Q: What is the target?

A: It is a bacterial protein containing a DUF433 domain, and the sequence used may be just one domain of it.

Q: Here are the sequences, each numbered sequentially, without antibody numbering.

Target: MAARSAAGPSLHDLASLVPEVRTVSSRAVIHSDPEILGGTPVFVGTRVPAQALIDYFEGGHSLVEFLEDFPSVKREQAIAALELAKEALLSGATASR

Starting nanobody: QVQLQESGGGLVQAGGSLRLSCAAAGRTSSIELMGWFRQAPGKEREFVGTMLWKRGSAYYADSVKGRFIISRDNAKNTVYLQMNSLKPEDTAVYYCAADLTKDFSPSAYDYWGQGTQVTVSS

Here is the predicted structure of the unmutated complex.
């Protein structure tokens, strides 16, 4: 007789607590405005190029370093942009065009 | 406390290339962004591109993306604007500018060069 004593918070419970980053990304996280850096995509509410986040990672820098250098960008905006990049990457790998 | 001098302007045929230089002097270690702007006759000055000075990342206006490349030579405290596939609408006075913050605000550029004329003939 085997008793399973602790299905405490299951992996299922933790998975259901995944932040709704996709909901944030369905709002404009990044936008282009001709009056902001000539149309360069920026984080909404800022003048910070969205590309700068990727450039920081490619340069070996952390999300924390990026947010410290560009305090007008909120952490949740940066995470939402990464989720958009993830979706584009994964979609592009399976897309036929 | 930062002095900027552009050079390399001139007359070029459409489809041609030209490289502008911007030499920086003075307190150059304080520079966070080096930007390029341009102003055509009768028009307002417009953003062309900018570079995060220390990291080397560059960002461009849509009108020049893919055609213009910003680069730098740290040893000479010089930033370059390589302009390729030039069009008559690229005709303007080109200015380099230095921003001592990472603000990306147009008003954050406190130091400007005198400008260099680029004319693209059709």

Where does the nanobody sit?

A: Every structure and effect on binding described here is predicted by a model, not measured in a laboratory. The target's site combines loop residues, including L37 to T40, R47, P49, H61 and F70, with helical ones such as Q51, A52, D55, Y56 and D69. The binder meets it with CDR2, CDR3 and some framework. Each candidate is built on the baseline, the best design so far, and compared with it.

Q: What happens with E32K, K102Y and P106D together?

A: The binder's E32, in CDR1, has no lasting contact. In CDR3, K102 rests against the target's D69 and F70, and P106 against its R47. This candidate comes out behind in the prediction. It has no reliable placement on the target, and the blame cannot be assigned to any one change.

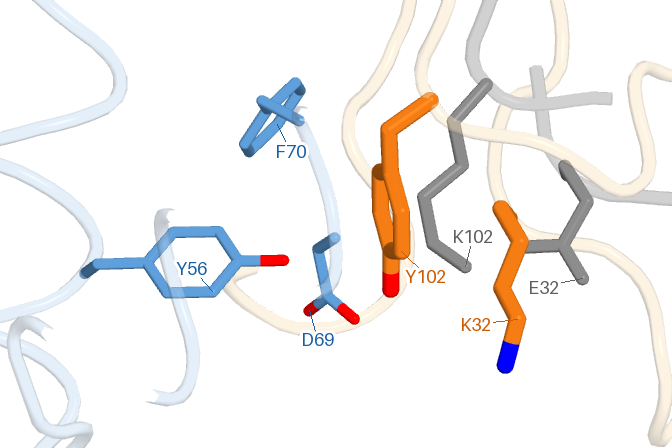
K102Y and E32K are shown with the target's Y56, D69 and F70, with old side chains gray, new ones orange and target residues blue. These views use one predicted model apiece and draw its polar contacts as dashes; the text follows the consensus of the predictions, so the two can differ.

Q: What about S105Q?

A: S105, in the binder's CDR3, only grazes the target's R47. The prediction puts glutamine behind. It too just grazes R47, while the binder's D103 gains packing on the target's F70 and hydrogen bonds to its S72. These added contacts do not explain the loss.

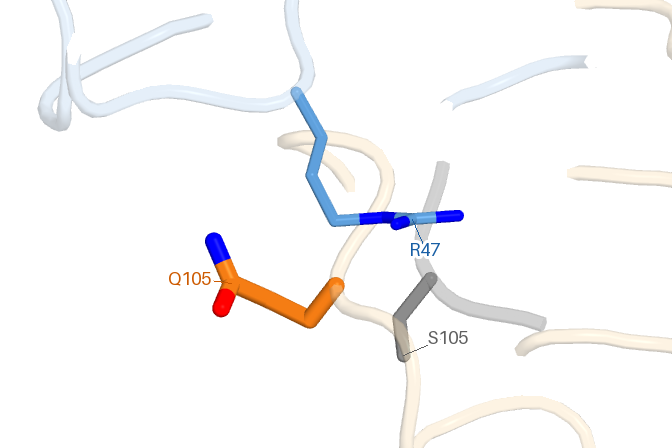
S105Q is shown with the target's R47.

Q: And S105R?

A: This replaces the same lightly touching serine with a long, positive side chain. It comes out far behind, and the model cannot place the binder with confidence. Repulsion from the target's R47 may add to a cost of extra size.

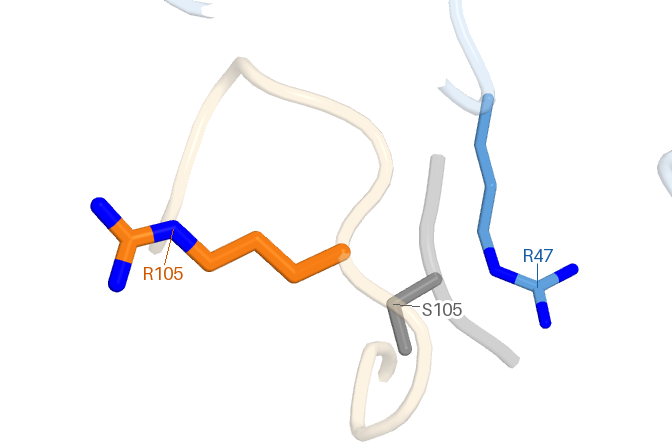
S105R appears beside the target's R47.

Q: How does S105H fare?

A: A ring now takes the place of the serine at the edge of the target's R47. The candidate falls behind in the prediction, although the histidine does pack against R47. With all three larger residues trailing, this part of the loop probably prefers a small one.

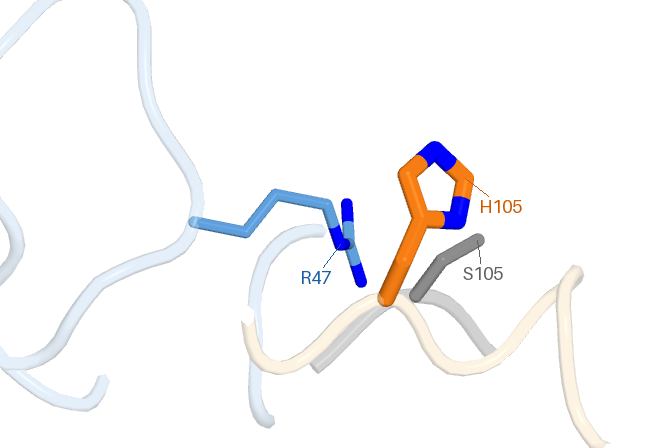
This view shows S105H and the target's R47.

Q: What do R55E, A58E and F104D do together?

A: The binder's R55, in CDR2, packs against and hydrogen-bonds to the target's Y56 and H61, and forms a salt bridge with D69. Binder A58 brushes the target's Q51. Binder F104, in CDR3, lies among the target's L37, R47, P49 and F70, with a backbone hydrogen bond to R47.

The prediction leaves this candidate far behind, with no dependable pose. Adding acids near an acidic helix and putting a charge in a greasy pocket could each hurt, but their effects are not separated.

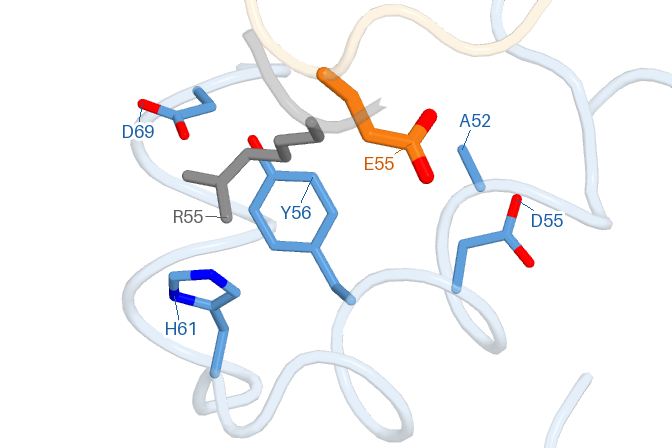
R55E is shown with the target's A52, D55, Y56, H61 and D69.

Q: What about three tyrosines, L52Y, A58Y and D103Y?

A: The binder's L52, in CDR2, packs against the target's F70, while A58 and D103 only skim the target's Q51 and R47, respectively. The candidate comes out far behind, and its placement is uncertain. The rings may crowd the interface, though no single one can be blamed.

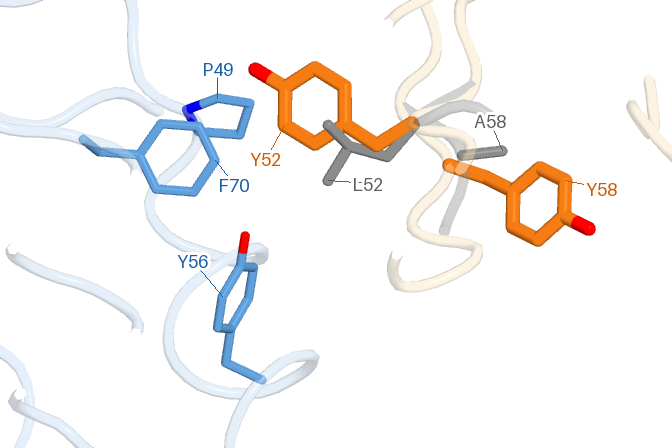
L52Y and A58Y appear with the target's P49, Y56 and F70.

Q: And S57F, Y59I and S105N?

A: In the binder's CDR2, S57 grazes the target's D55, while Y59 lies across its P49, Q51 and A52 and hydrogen-bonds to D55. Binder S105 lightly touches the target's R47. This combination lands far behind in the prediction, without a trustworthy pose. Isoleucine lacks tyrosine's ring and hydroxyl, a plausible cost, but the other changes may contribute.

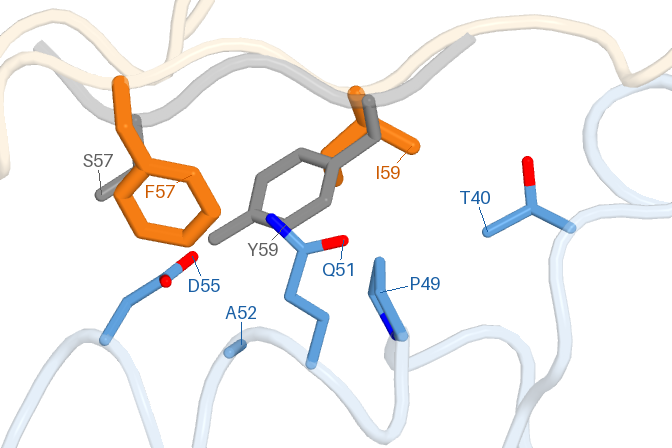
Y59I and S57F are shown with the target's T40, P49, Q51, A52 and D55.

Q: What does F104Y do?

A: It adds a hydroxyl to the binder ring nestled among the target's L37, R47, P49 and F70. The candidate comes out behind. The binder shifts, Y104 keeps no stable contact, and framework residues Y60, A61 and D62 lose their hold on the target's T40 and G38. Binder E32 instead reaches the target's V48, F70 and S72. The pocket probably lacks room or a polar partner for the hydroxyl.

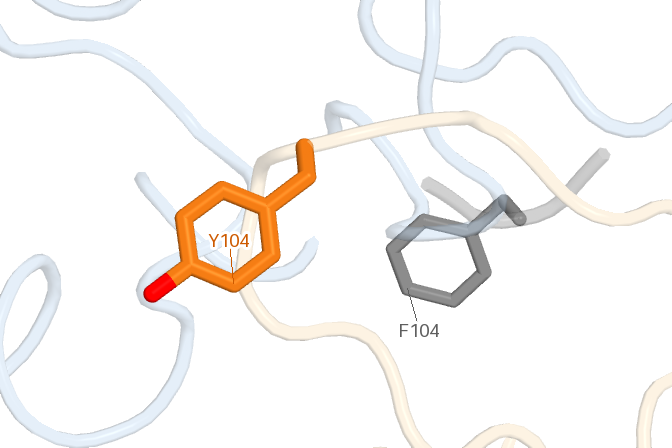
This close-up shows the binder's F104Y change.

Q: What about R55N?

A: The binder's R55 bonds with the target's Y56, H61 and D69, and asparagine is shorter and uncharged. This candidate comes out far ahead in the prediction and becomes the baseline. N55 only brushes the target's D55 and Y56, but the binder's K54 now packs on Y56 and forms a salt bridge with D69. Arginine may have been an awkward fit despite its contacts, and removing it seems to give the neighboring lysine room.

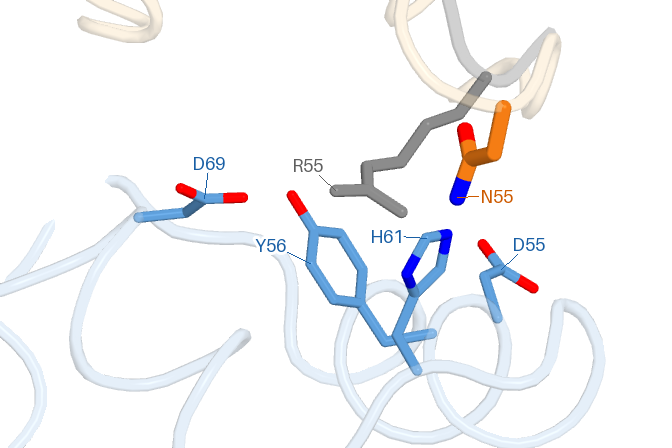
R55N is shown with the target's D55, Y56, H61 and D69.

Q: With N55 in place, how does Y59D fare?

A: The binder's Y59 covers the target's P49, Q51 and A52 and hydrogen-bonds to its D55. Aspartate comes out far behind, with no convincing pose. It probably costs the ring's packing while setting a negative charge near the target's own aspartate.

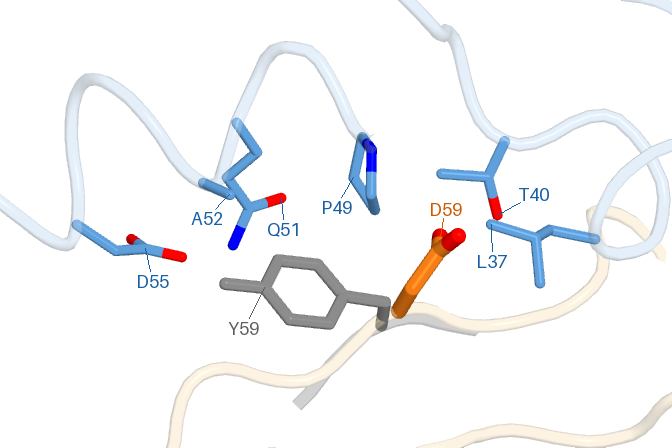
Y59D appears with the target's L37, T40, P49, Q51, A52 and D55.

Q: And F104L?

A: The binder's F104 fills the space among the target's L37, R47, P49 and F70, and leucine is also hydrophobic. The prediction places it far behind, and the binder's position becomes uncertain. Greasiness alone seems insufficient, so the pocket likely needs the size and flat shape of the phenyl ring.

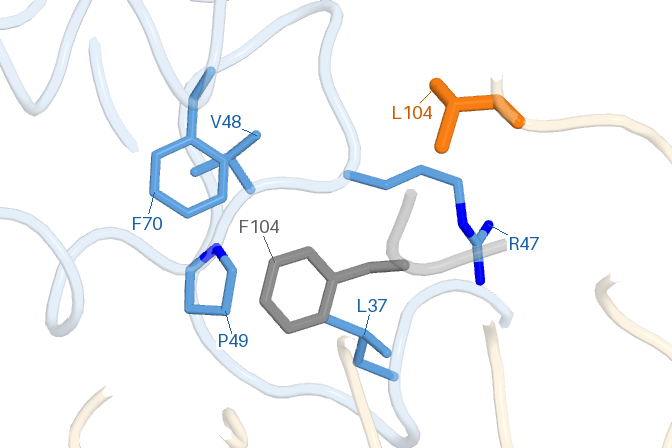
F104L is shown with the target's L37, R47, V48, P49 and F70.

Q: What does F104Y do on this baseline?

A: The binder's F104 still has the same pocket contacts and backbone bond to the target's R47. Here tyrosine comes out far behind, with no reliable pose. As it trails on both backgrounds, the hydroxyl itself is the likely problem.

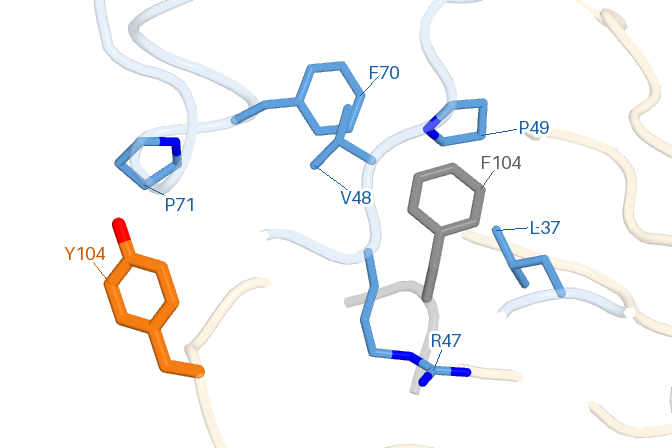
F104Y appears with the target's L37, R47, V48, P49, F70 and P71.

Q: What about N55I, Y59L and F104I?

A: The binder's N55 grazes the target's D55 and Y56, Y59 spans P49 to D55, and F104 occupies the pocket by L37 and F70. The candidate ends up far behind in the prediction.

The binder shifts, so that I55 packs on the target's D55, Y56 and H61, L59 on its T40, P49 and Q51, and I104 on its S72, outside the pocket. Binder E32, L33 and F47 gain contacts, while K54, Y60 and A61 lose some. Removing both aromatic rings may unseat the binder, though no change is isolated.

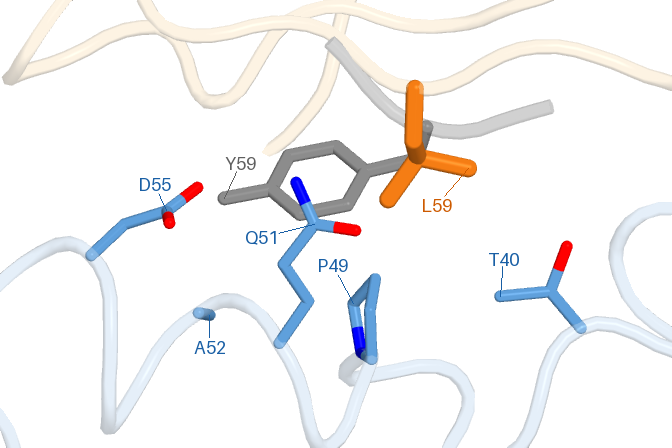
Y59L is shown with the target's T40, P49, Q51, A52 and D55.

Q: How does N55Q fare?

A: It lengthens the binder's asparagine, which just brushes the target's D55 and Y56, by one carbon. Glutamine comes out ahead in the prediction and is carried forward. Q55 packs against and hydrogen-bonds to the target's Y56. Meanwhile, binder K54 loses its contacts with the target's Y56 and D69, and binder S57 loses a hydrogen bond to the target's D55. Glutamine may offer useful reach without arginine's bulk and charge, and the K54 salt bridge appears dispensable here.

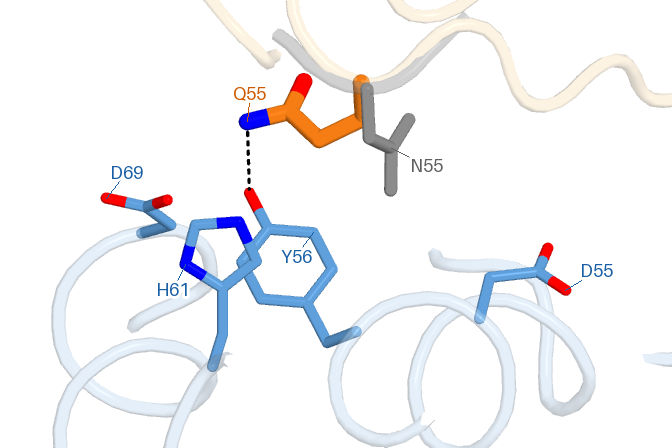
N55Q appears with the target's D55, Y56, H61 and D69.

Q: And K102L?

A: In this baseline, the binder's K102 packs on the target's D69 and F70 and forms a salt bridge with D69. The prediction puts leucine far behind. It keeps the packing but cannot make the salt bridge, and binder Q55 switches its hydrogen bond from the target's Y56 to H61. The lost positive charge is the likeliest cause.

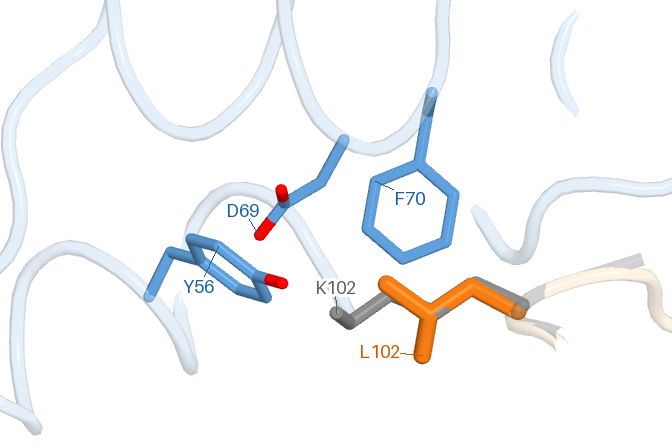
K102L is shown with the target's Y56, D69 and F70.

Q: What does P106D do alone?

A: The binder's P106 now only skims the target's R47. The candidate comes out about level, so the baseline stays. D106 forms a salt bridge with R47, but any gain may be offset by the cost of shedding water or losing proline's rigidity.

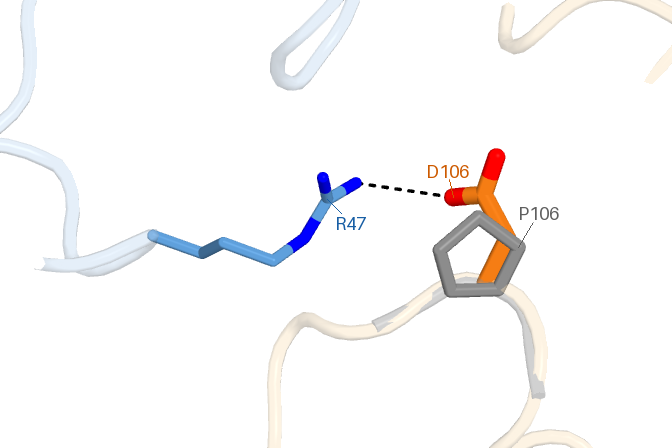
P106D appears beside the target's R47.

Q: What about Q55T, S57N and P106E?

A: The binder's Q55 packs on and hydrogen-bonds to the target's Y56, S57 rests on the target's D55, and P106 grazes its R47. This candidate comes out ahead in the prediction, and all three changes are kept.

T55 packs on the target's D55 and Y56, N57 stays against D55, and E106 only brushes R47. Binder K54 gains packing on the target's Y56 and H61 and a salt bridge with its E65. A shorter residue at 55 may again make room for the lysine, but no change can be credited alone.

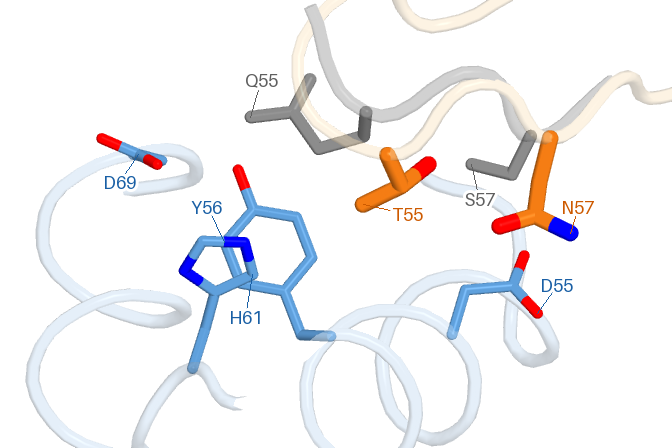
Q55T and S57N are shown with the target's D55, Y56, H61 and D69.

Q: Which design is best overall?

A: That candidate is, carrying R55T, S57N and P106E relative to the start. It comes out far ahead of the starting nanobody in the prediction, with a confidently modelled interface.

Final sequence: QVQLQESGGGLVQAGGSLRLSCAAAGRTSSIELMGWFRQAPGKEREFVGTMLWKTGNAYYADSVKGRFIISRDNAKNTVYLQMNSLKPEDTAVYYCAADLTKDFSESAYDYWGQGTQVTVSS

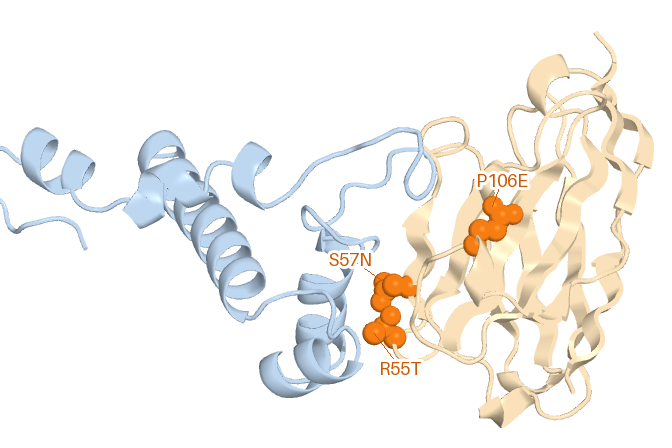
The whole final complex shows the target in pale blue, the binder in pale orange and the side chains that differ from the start as orange spheres.

Q: What does this target want from a binder?

A: The predictions favor phenylalanine at binder position 104, in the pocket formed by the target's L37, R47, P49 and F70, and tyrosine at 59, lying over the target's P49, Q51 and A52 and bonding to its D55. They favor a positive residue at 102, facing the target's D69. At binder position 55, they prefer an uncharged polar residue to arginine, and in the best design the neighboring K54 pairs with the target's E65 and D69.

The binder's F47 and L52 supply further packing, and its residues 60 to 62 hold the target's G38 to T40 loop, partly through backbone bonds, though none of these is tested alone. Binder position 106 tolerates an acid. The predictions disfavor larger residues at 105, an acid at 59, leucine at 102, and either a hydroxyl or an aliphatic substitute at 104.